The target was an SsgA family sporulation/cell division regulator from Streptomycetaceae.

Target sequence: MDLITARTTMQLRTGVDTVVPVTAECSYSTADPFAVRCQFPGERDSVDWVFGRDLLARGLTAGCGDGDVHIAPADRQNVYIAVAGPNGVALLVASVSDLVDFLTRSYALVPKGTEGAHIDWDACIDRLLASPS

Starting minibinder sequence: SITVKEGILRNSSNKTITIRLFLDENGRLVDVTAEGDDQEVADELAAFFRAEKAADKSDEPDTKLIRKAFHKFAKKFPEYQLLPN

The two are predicted to dock like this:
């Protein structure tokens, strides 16, 4: 299993004119090759959001979303990330260059179209069959 | 008694399939259901299990046929993965 991590500061919208900086730790693992994970510190515990890798990549140049996640350019340097959760929608502003750097590293590690070669079906099947009912 | 093993598969577009394997006390597959965002693909997943069960004549636990059905599905639908619990 190979893992890429990056830290980036995002601006979390908390009100009409209010934002707070949050540090996101984004990661990409060959064990979950279609997805990227962004982790944020929360008041009680960290919060994890999982995005489609290709969804994030498309969102940097054009608005796109799937289910709970919508990603769209804000300007040349920034993107909006909107994530729906149990407590409503979180709106974040993130650095395009940081996300491009992260995605470029992920695509160098696992090129688009080769993700399936990294899925260990037998390990997942074994966990399924061993799980309690 | 019947044991139910539930798995979630997800594809590159974040669409999901929930598969349920119904196993008897000897570990043999007695039923399978699959429901998902794309029901035609979910039905094909379930059909792979039914085909493998119909071809199997052993009295052994059905671990091998279950692996074979999942691998045949993965070959036809390579964009899906079985999620860890």
């Amino acid at each position: 299993m190979d893992l890429i991590t990056a830290r980036t500061t995002m601006q979390l919208r908390t009100g009409v004119d209010t934002v707070v900086p949050v540090t996101a730790e984004c990661s990409y693992s060959t064990a979950d090759p279609f997805a990227v994970r962004c982790q944020f510190p929360g008041e009680r515990d960290s919060v994890d959001w999982v995005f489609g890798r290709d969804l994030l990549a498309r969102g940097l140049t054009a608005g796109c979303g799937d289910g709970d996640v919508h990603i769209a350019p804000a300007d040349r340097q920034n993107v909006y990330i909107a994530v729906a959760g149990p407590n409503g929608v979180a709106l974040l502003v993130a650095s395009v260059s940081d996300l491009v750097d992260f995605l470029t590293r992920s695509y160098a590690l696992v090129p688009k179209g080769t993700e399936g070669a990294h899925i260990d079906w037998d390990a997942c099947i074994d966990r399924l069959l061993a799980s309690p009912s | 008694s019947i044991t139910v093993k539930e798995g979630i598969l997800r594809n590159s577009s974040n669409k999901t399939i929930t598969i349920r394997l119904f196993l008897d006390e000897n570990g043999r597959l007695v039923d399978v259901t699959a429901e998902g965002d794309d029901q035609e693909v979910a039905d094909e997943l379930a059909a792979f299990f039914r085909a493998e069960k119909a071809a199997d004549k052993s009295d052994e636990p059905d671990t091998k046929l279950i692996r074979k059905a999942f691998h045949k599905f993965a070959k036809k639908f390579p964009e899906y993965q079985l999620l860890p619990n």

All structures and changes in binding described here were computational predictions rather than laboratory measurements.

## Design 1: Q81Y

Binder strand residue Q81 hydrogen-bonded to target D32 and rested against target I119. Q81Y was expected to enhance affinity, and this design replaced the starting sequence as the reference, the best so far and the basis for further mutations. Tyrosine kept both interactions and added packing against target D32, P33 and F34, suggesting that this loop suited a broad ring that could also hydrogen-bond.

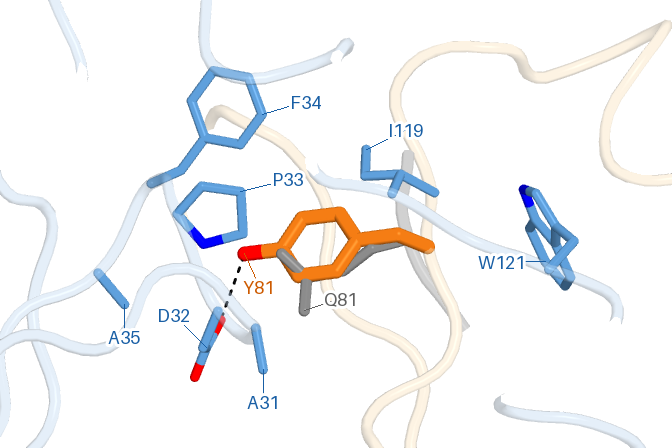
Q81Y beside target D32, P33, F34 and I119, with the old side chain gray, the new one orange and target residues blue. Only one of the repeated predictions is pictured each time, with dashes for its possible hydrogen bonds; the discussion ignores those that don't recur across predictions.

## Design 2: S12W+F70L+A74I

Binder S12 touched target F34, while on the second helix F70 lay against target W121, I125 and L128, and A74 against W121. The modelled interface deteriorated sharply. W12 and I74 kept their partners, but L70 reached only I125. Poorer coverage of the hydrophobic target helix was a plausible cause, although crowding by either enlarged residue could have contributed.

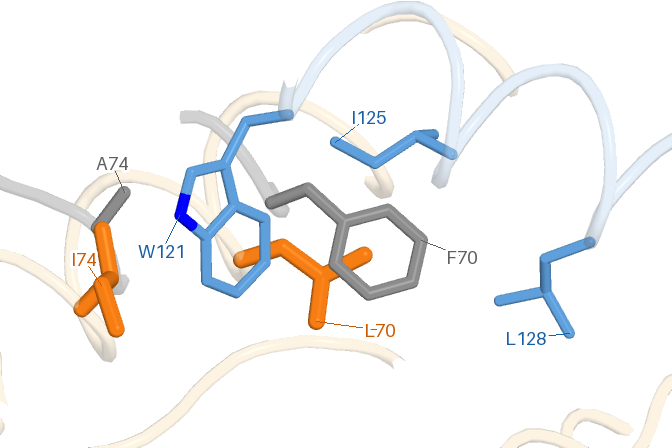
F70L and A74I with target W121, I125 and L128.

## Design 3: R10K+Y80F+L83F

Binder R10 formed a salt bridge with target D32, which L83 also contacted, and Y80 grazed target W121. The combination produced a predicted loss. F80 still grazed W121, but neither K10 nor F83 held a steady contact, and binder Y81 lost some of its packing. Together these changes probably loosened the hold on the D32 loop.

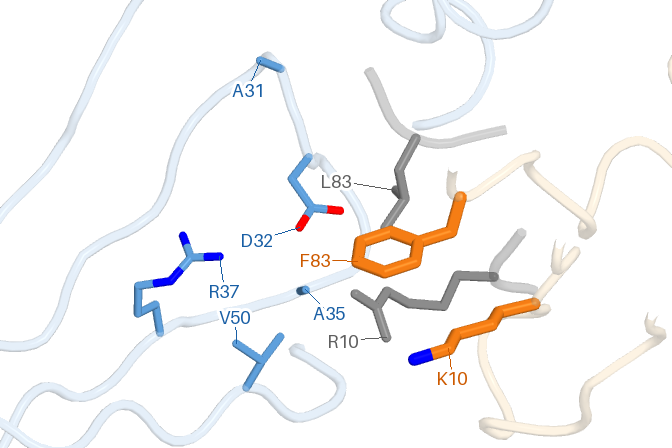
R10K and L83F with target A31, D32 and R37.

## Design 4: R10K+A74S+Y81F

This design altered both binder R10 and Y81, polar partners of target D32, along with A74, which faced target W121. It was predicted to bind much more weakly. S74 stayed against W121, but K10 merely brushed target D66, and F81, lacking the hydroxyl, retained only target F34 and I119. Disengagement from D32 was the likely explanation, though no mutation could be singled out.

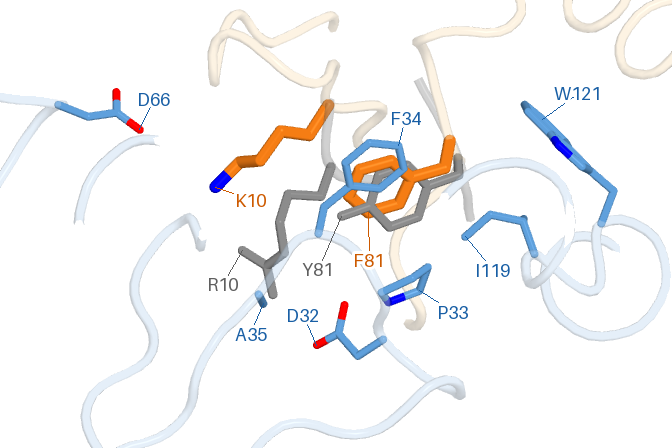
Y81F and R10K with target D32, P33, F34, D66 and I119.

## Design 5: P84E

Binder loop residue P84 sat against target A31, C124 and R127. Glutamate left predicted affinity essentially unchanged, and the reference was retained. E84 gave up C124 but formed a salt bridge with R127, which may have offset the lost packing.

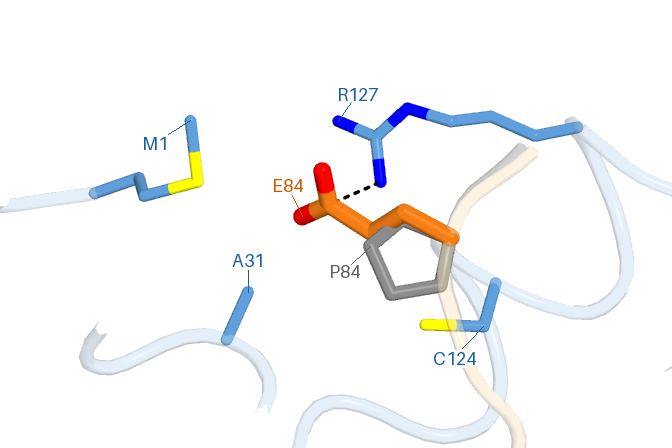
P84E with target A31, C124 and R127.

## Design 6: Y80H+L82V+N85F

Binder L82 packed against target W121, C124 and I125. Y80 lightly touched W121, and N85 skimmed target R127, L128 and S131. These mutations were expected to reduce affinity. H80 had no stable partner, F85 rested on R127, and V82 contacted target F34, I119 and W121 in a shifted pose. The shorter valine may have been unable to fill leucine's place, although its effect was not isolated.

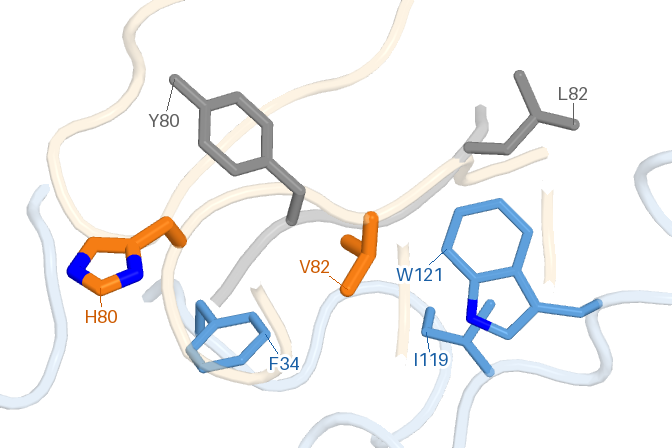
L82V and Y80H with target F34, I119 and W121, the old binder superimposed on the new pose.

## Design 7: Y81N

Binder Y81 spanned target D32, P33, F34 and I119. With asparagine there, the modelled interface deteriorated. N81 preserved the D32 hydrogen bond and the I119 contact, much like the original glutamine, so tyrosine's advantage appeared to come from its ring covering the loop.

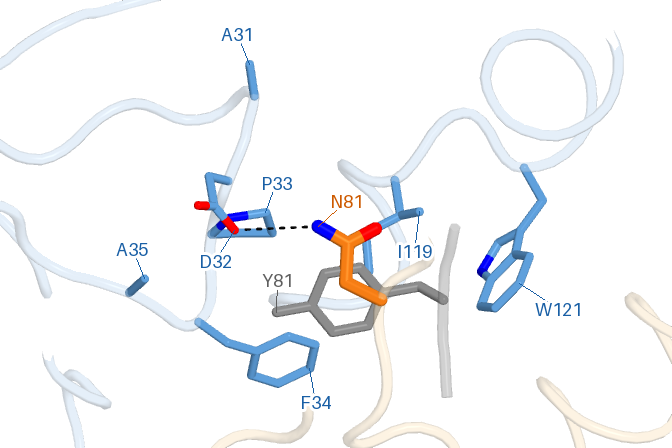
Y81N with target D32, P33, F34 and I119.

## Design 8: N14I+H71K

Binder N14 hydrogen-bonded to the backbone of target V50 and touched V50 and F51, while H71 hydrogen-bonded to target D122. The pair gave a predicted gain and became the reference. I14 gave up the hydrogen bond but spread across target F34, A35, V50, F51 and G52, and K71 formed a salt bridge with D122. Either burial of this largely nonpolar patch or the new charge pair could have helped.

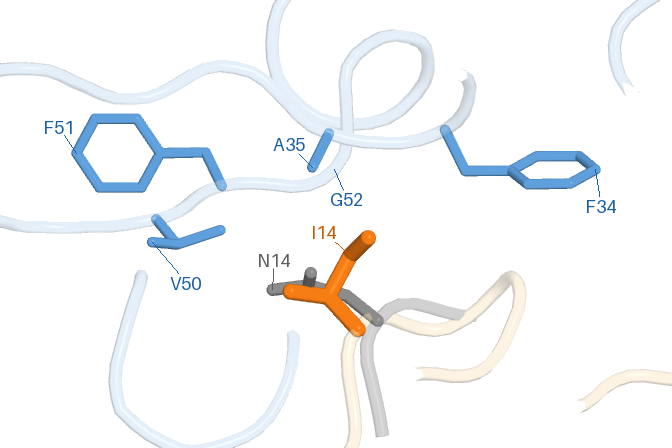
N14I with target F34, A35, V50, F51 and G52.

## Design 9: S13K+I14G

Binder S13 made only marginal contact with target D66, whereas I14 covered the patch around target V50. The design was predicted to bind more weakly. K13 gained a backbone hydrogen bond to target G52, but G14 scarcely reached V50, F51 and G52. Removing the hydrophobic side chain probably cost more than that bond returned.

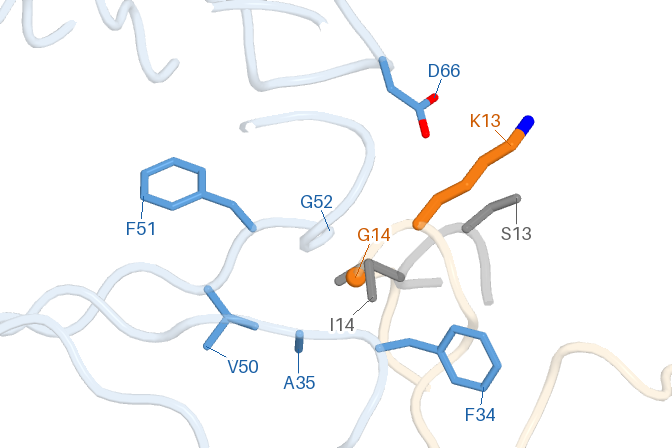
I14G and S13K with target F34, V50, F51, G52 and D66.

## Design 10: V4I+R10K

Binder V4 brushed target S133, and R10 paired with target D32 despite the nearby positive charge of target R37. A large predicted loss followed. I4 remained peripheral, whereas K10 had no lasting contact, and binder P84 lost its packing on target C124 and R127. R10K was never tested alone, but it consistently removed the salt bridge, suggesting that arginine's reach and broad guanidinium group mattered beyond its charge.

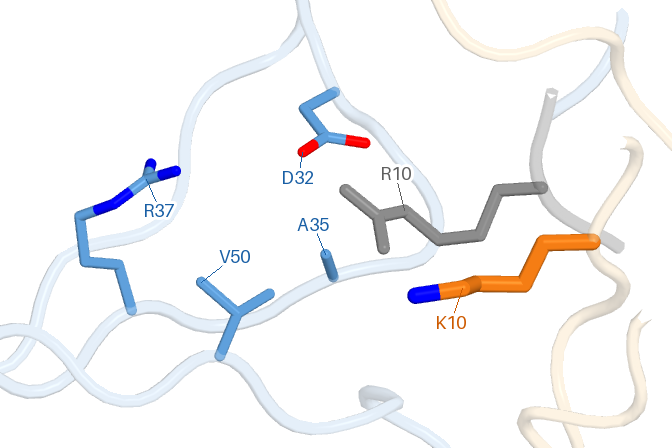
R10K with target D32, A35, R37 and V50.

## Design 11: P84N

Binder P84, lying against target A31, C124 and R127, was changed to asparagine. This was expected to reduce affinity. N84 kept only R127, apparently surrendering proline's packing without the compensating salt bridge that glutamate had supplied.

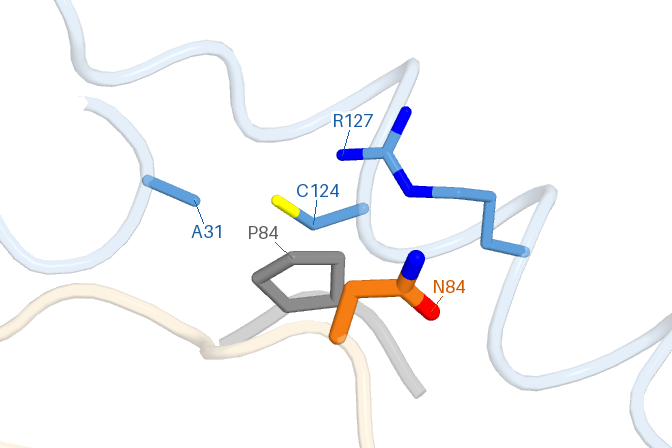
P84N with target A31, C124 and R127.

## Design 12: F70Y+N85H

Binder F70 covered target W121, I125 and L128, and N85 lay at the fringe near target R127 and L128. The modelled interface deteriorated. Y70 kept the same partners, H85 had none, and binder K15 lost a salt bridge to target D66. A hydroxyl may have been unfavorable in the nonpolar surroundings of position 70, but the contacts did not settle the cause.

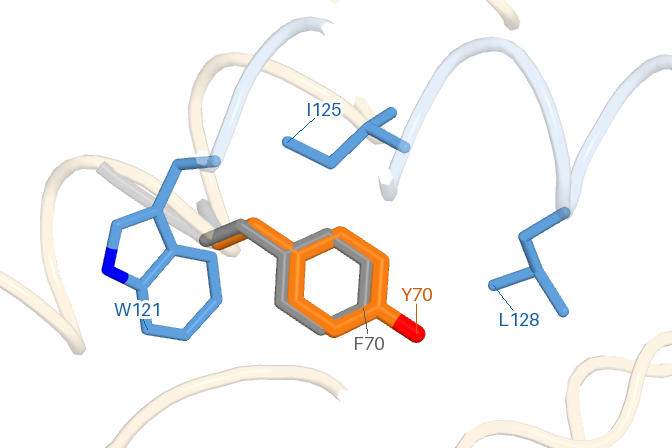
F70Y with target W121, I125 and L128.

## Design 13: S13K+T63E+E79D

Binder T63 packed against target L129, S13 grazed target D66, and E79 had no consistent contact. Predicted to bind more tightly, this design became the reference. The contacts did not explain why: K13 and D79 remained marginal, E63 kept L129 but approached the like-charged target D126, and binder K15 lost its salt bridge to D66. The presence of S13K here did make I14G the likelier source of the loss in design 9.

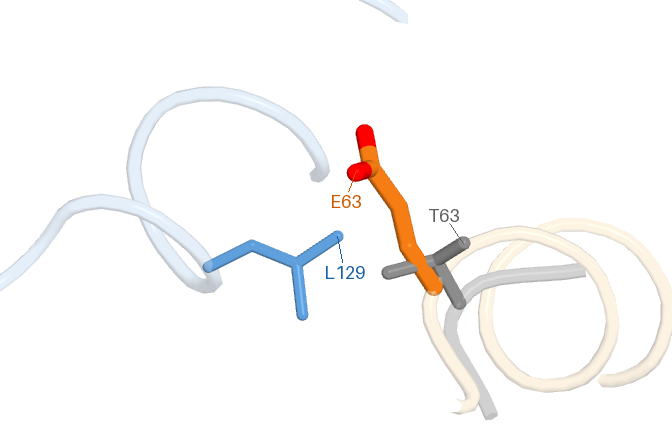
T63E with target L129.

## Design 14: K71E

Binder K71 formed a salt bridge with target D122. Reversing its charge made little difference to predicted affinity, and the reference stood. E71 placed a negative charge near D122, and binder R67 also lost its bridge to that residue. Pairing with D122 therefore seemed dispensable, pointing indirectly to N14I as the more useful mutation in design 8.

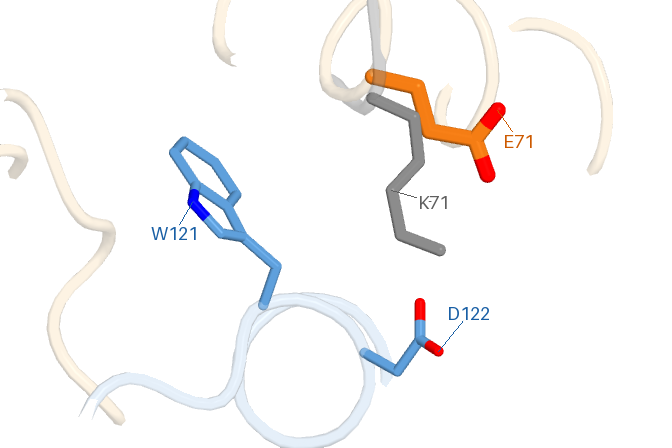
K71E with target W121 and D122.

## Design 15: V4S+L83I

Binder V4 lay at the edge of the interface by target S133, and L83 rested on target D32. The modelled interface was about as good as before, and neither mutation was carried forward. S4 added a backbone hydrogen bond to S133, probably of little value at the target's terminus, and I83 preserved the packing on D32.

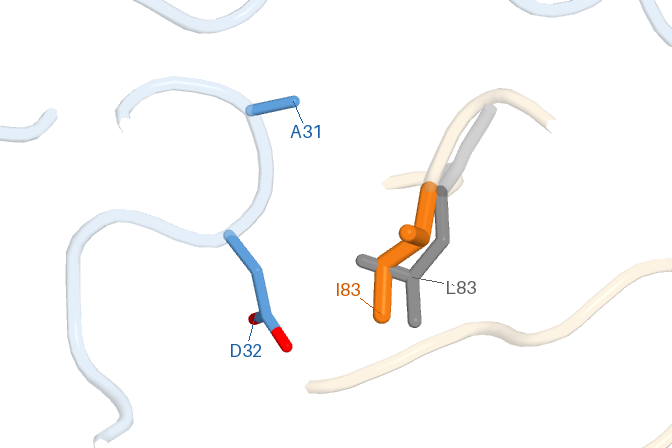
L83I with target A31 and D32.

## Design 16: Y80L

Binder Y80 only just reached target W121. Leucine was expected to reduce affinity substantially. L80 made the same faint contact, so direct interactions could not account for the result. Tyrosine may instead have supported the binder's own structure, positioning Y81 and L82, which would also fit the predicted losses in the designs containing Y80F and Y80H.

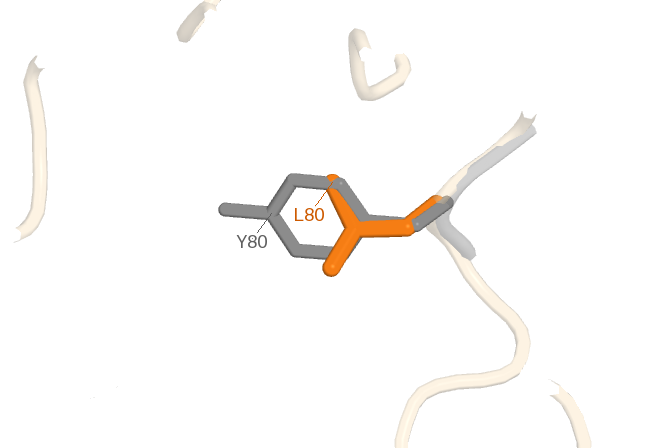
Y80L, with no target residue close enough to be drawn.

## Final design and target preferences

Design 13 was the best overall, carrying S13K+N14I+T63E+H71K+E79D+Q81Y. It had a confidently modelled interface and was predicted to bind far more tightly than the starting design.

Final sequence: SITVKEGILRNSKIKTITIRLFLDENGRLVDVTAEGDDQEVADELAAFFRAEKAADKSDEPDEKLIRKAFKKFAKKFPDYYLLPN

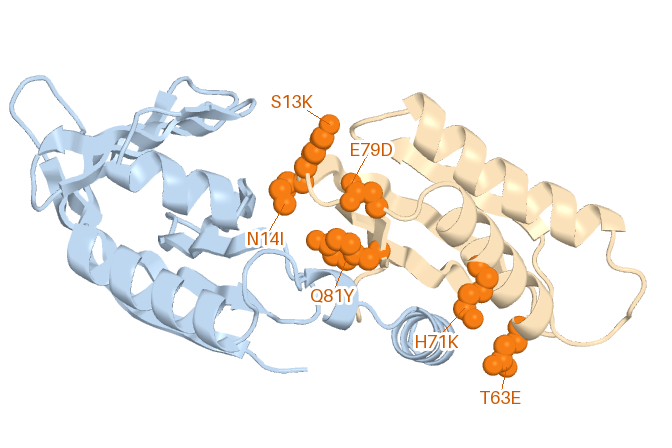
The final complex, with the target pale blue, the binder pale orange and side chains differing from the start as orange spheres.

The predictions favored nonpolar coverage of the target helix bearing W121, C124, I125 and L128, supplied by binder F70 and L82 with a small A74 alongside, although these positions were varied only in combinations. At the target's D32–F34 loop, they favored tyrosine at binder position 81 for its ring and hydrogen bond, arginine at 10 for its salt bridge, and leucine or isoleucine at 83. The target patch around V50 and F51 appeared to suit a hydrophobic residue such as isoleucine at binder position 14.

Binder position 84 accepted proline for packing or glutamate for pairing with target R127, whereas the charge at 71 mattered little. The models argued against smaller polar residues at binder position 81, asparagine at 84 and, less directly, lysine at 10 and glycine at 14. They also favored keeping binder Y80, despite how little of the target it touched.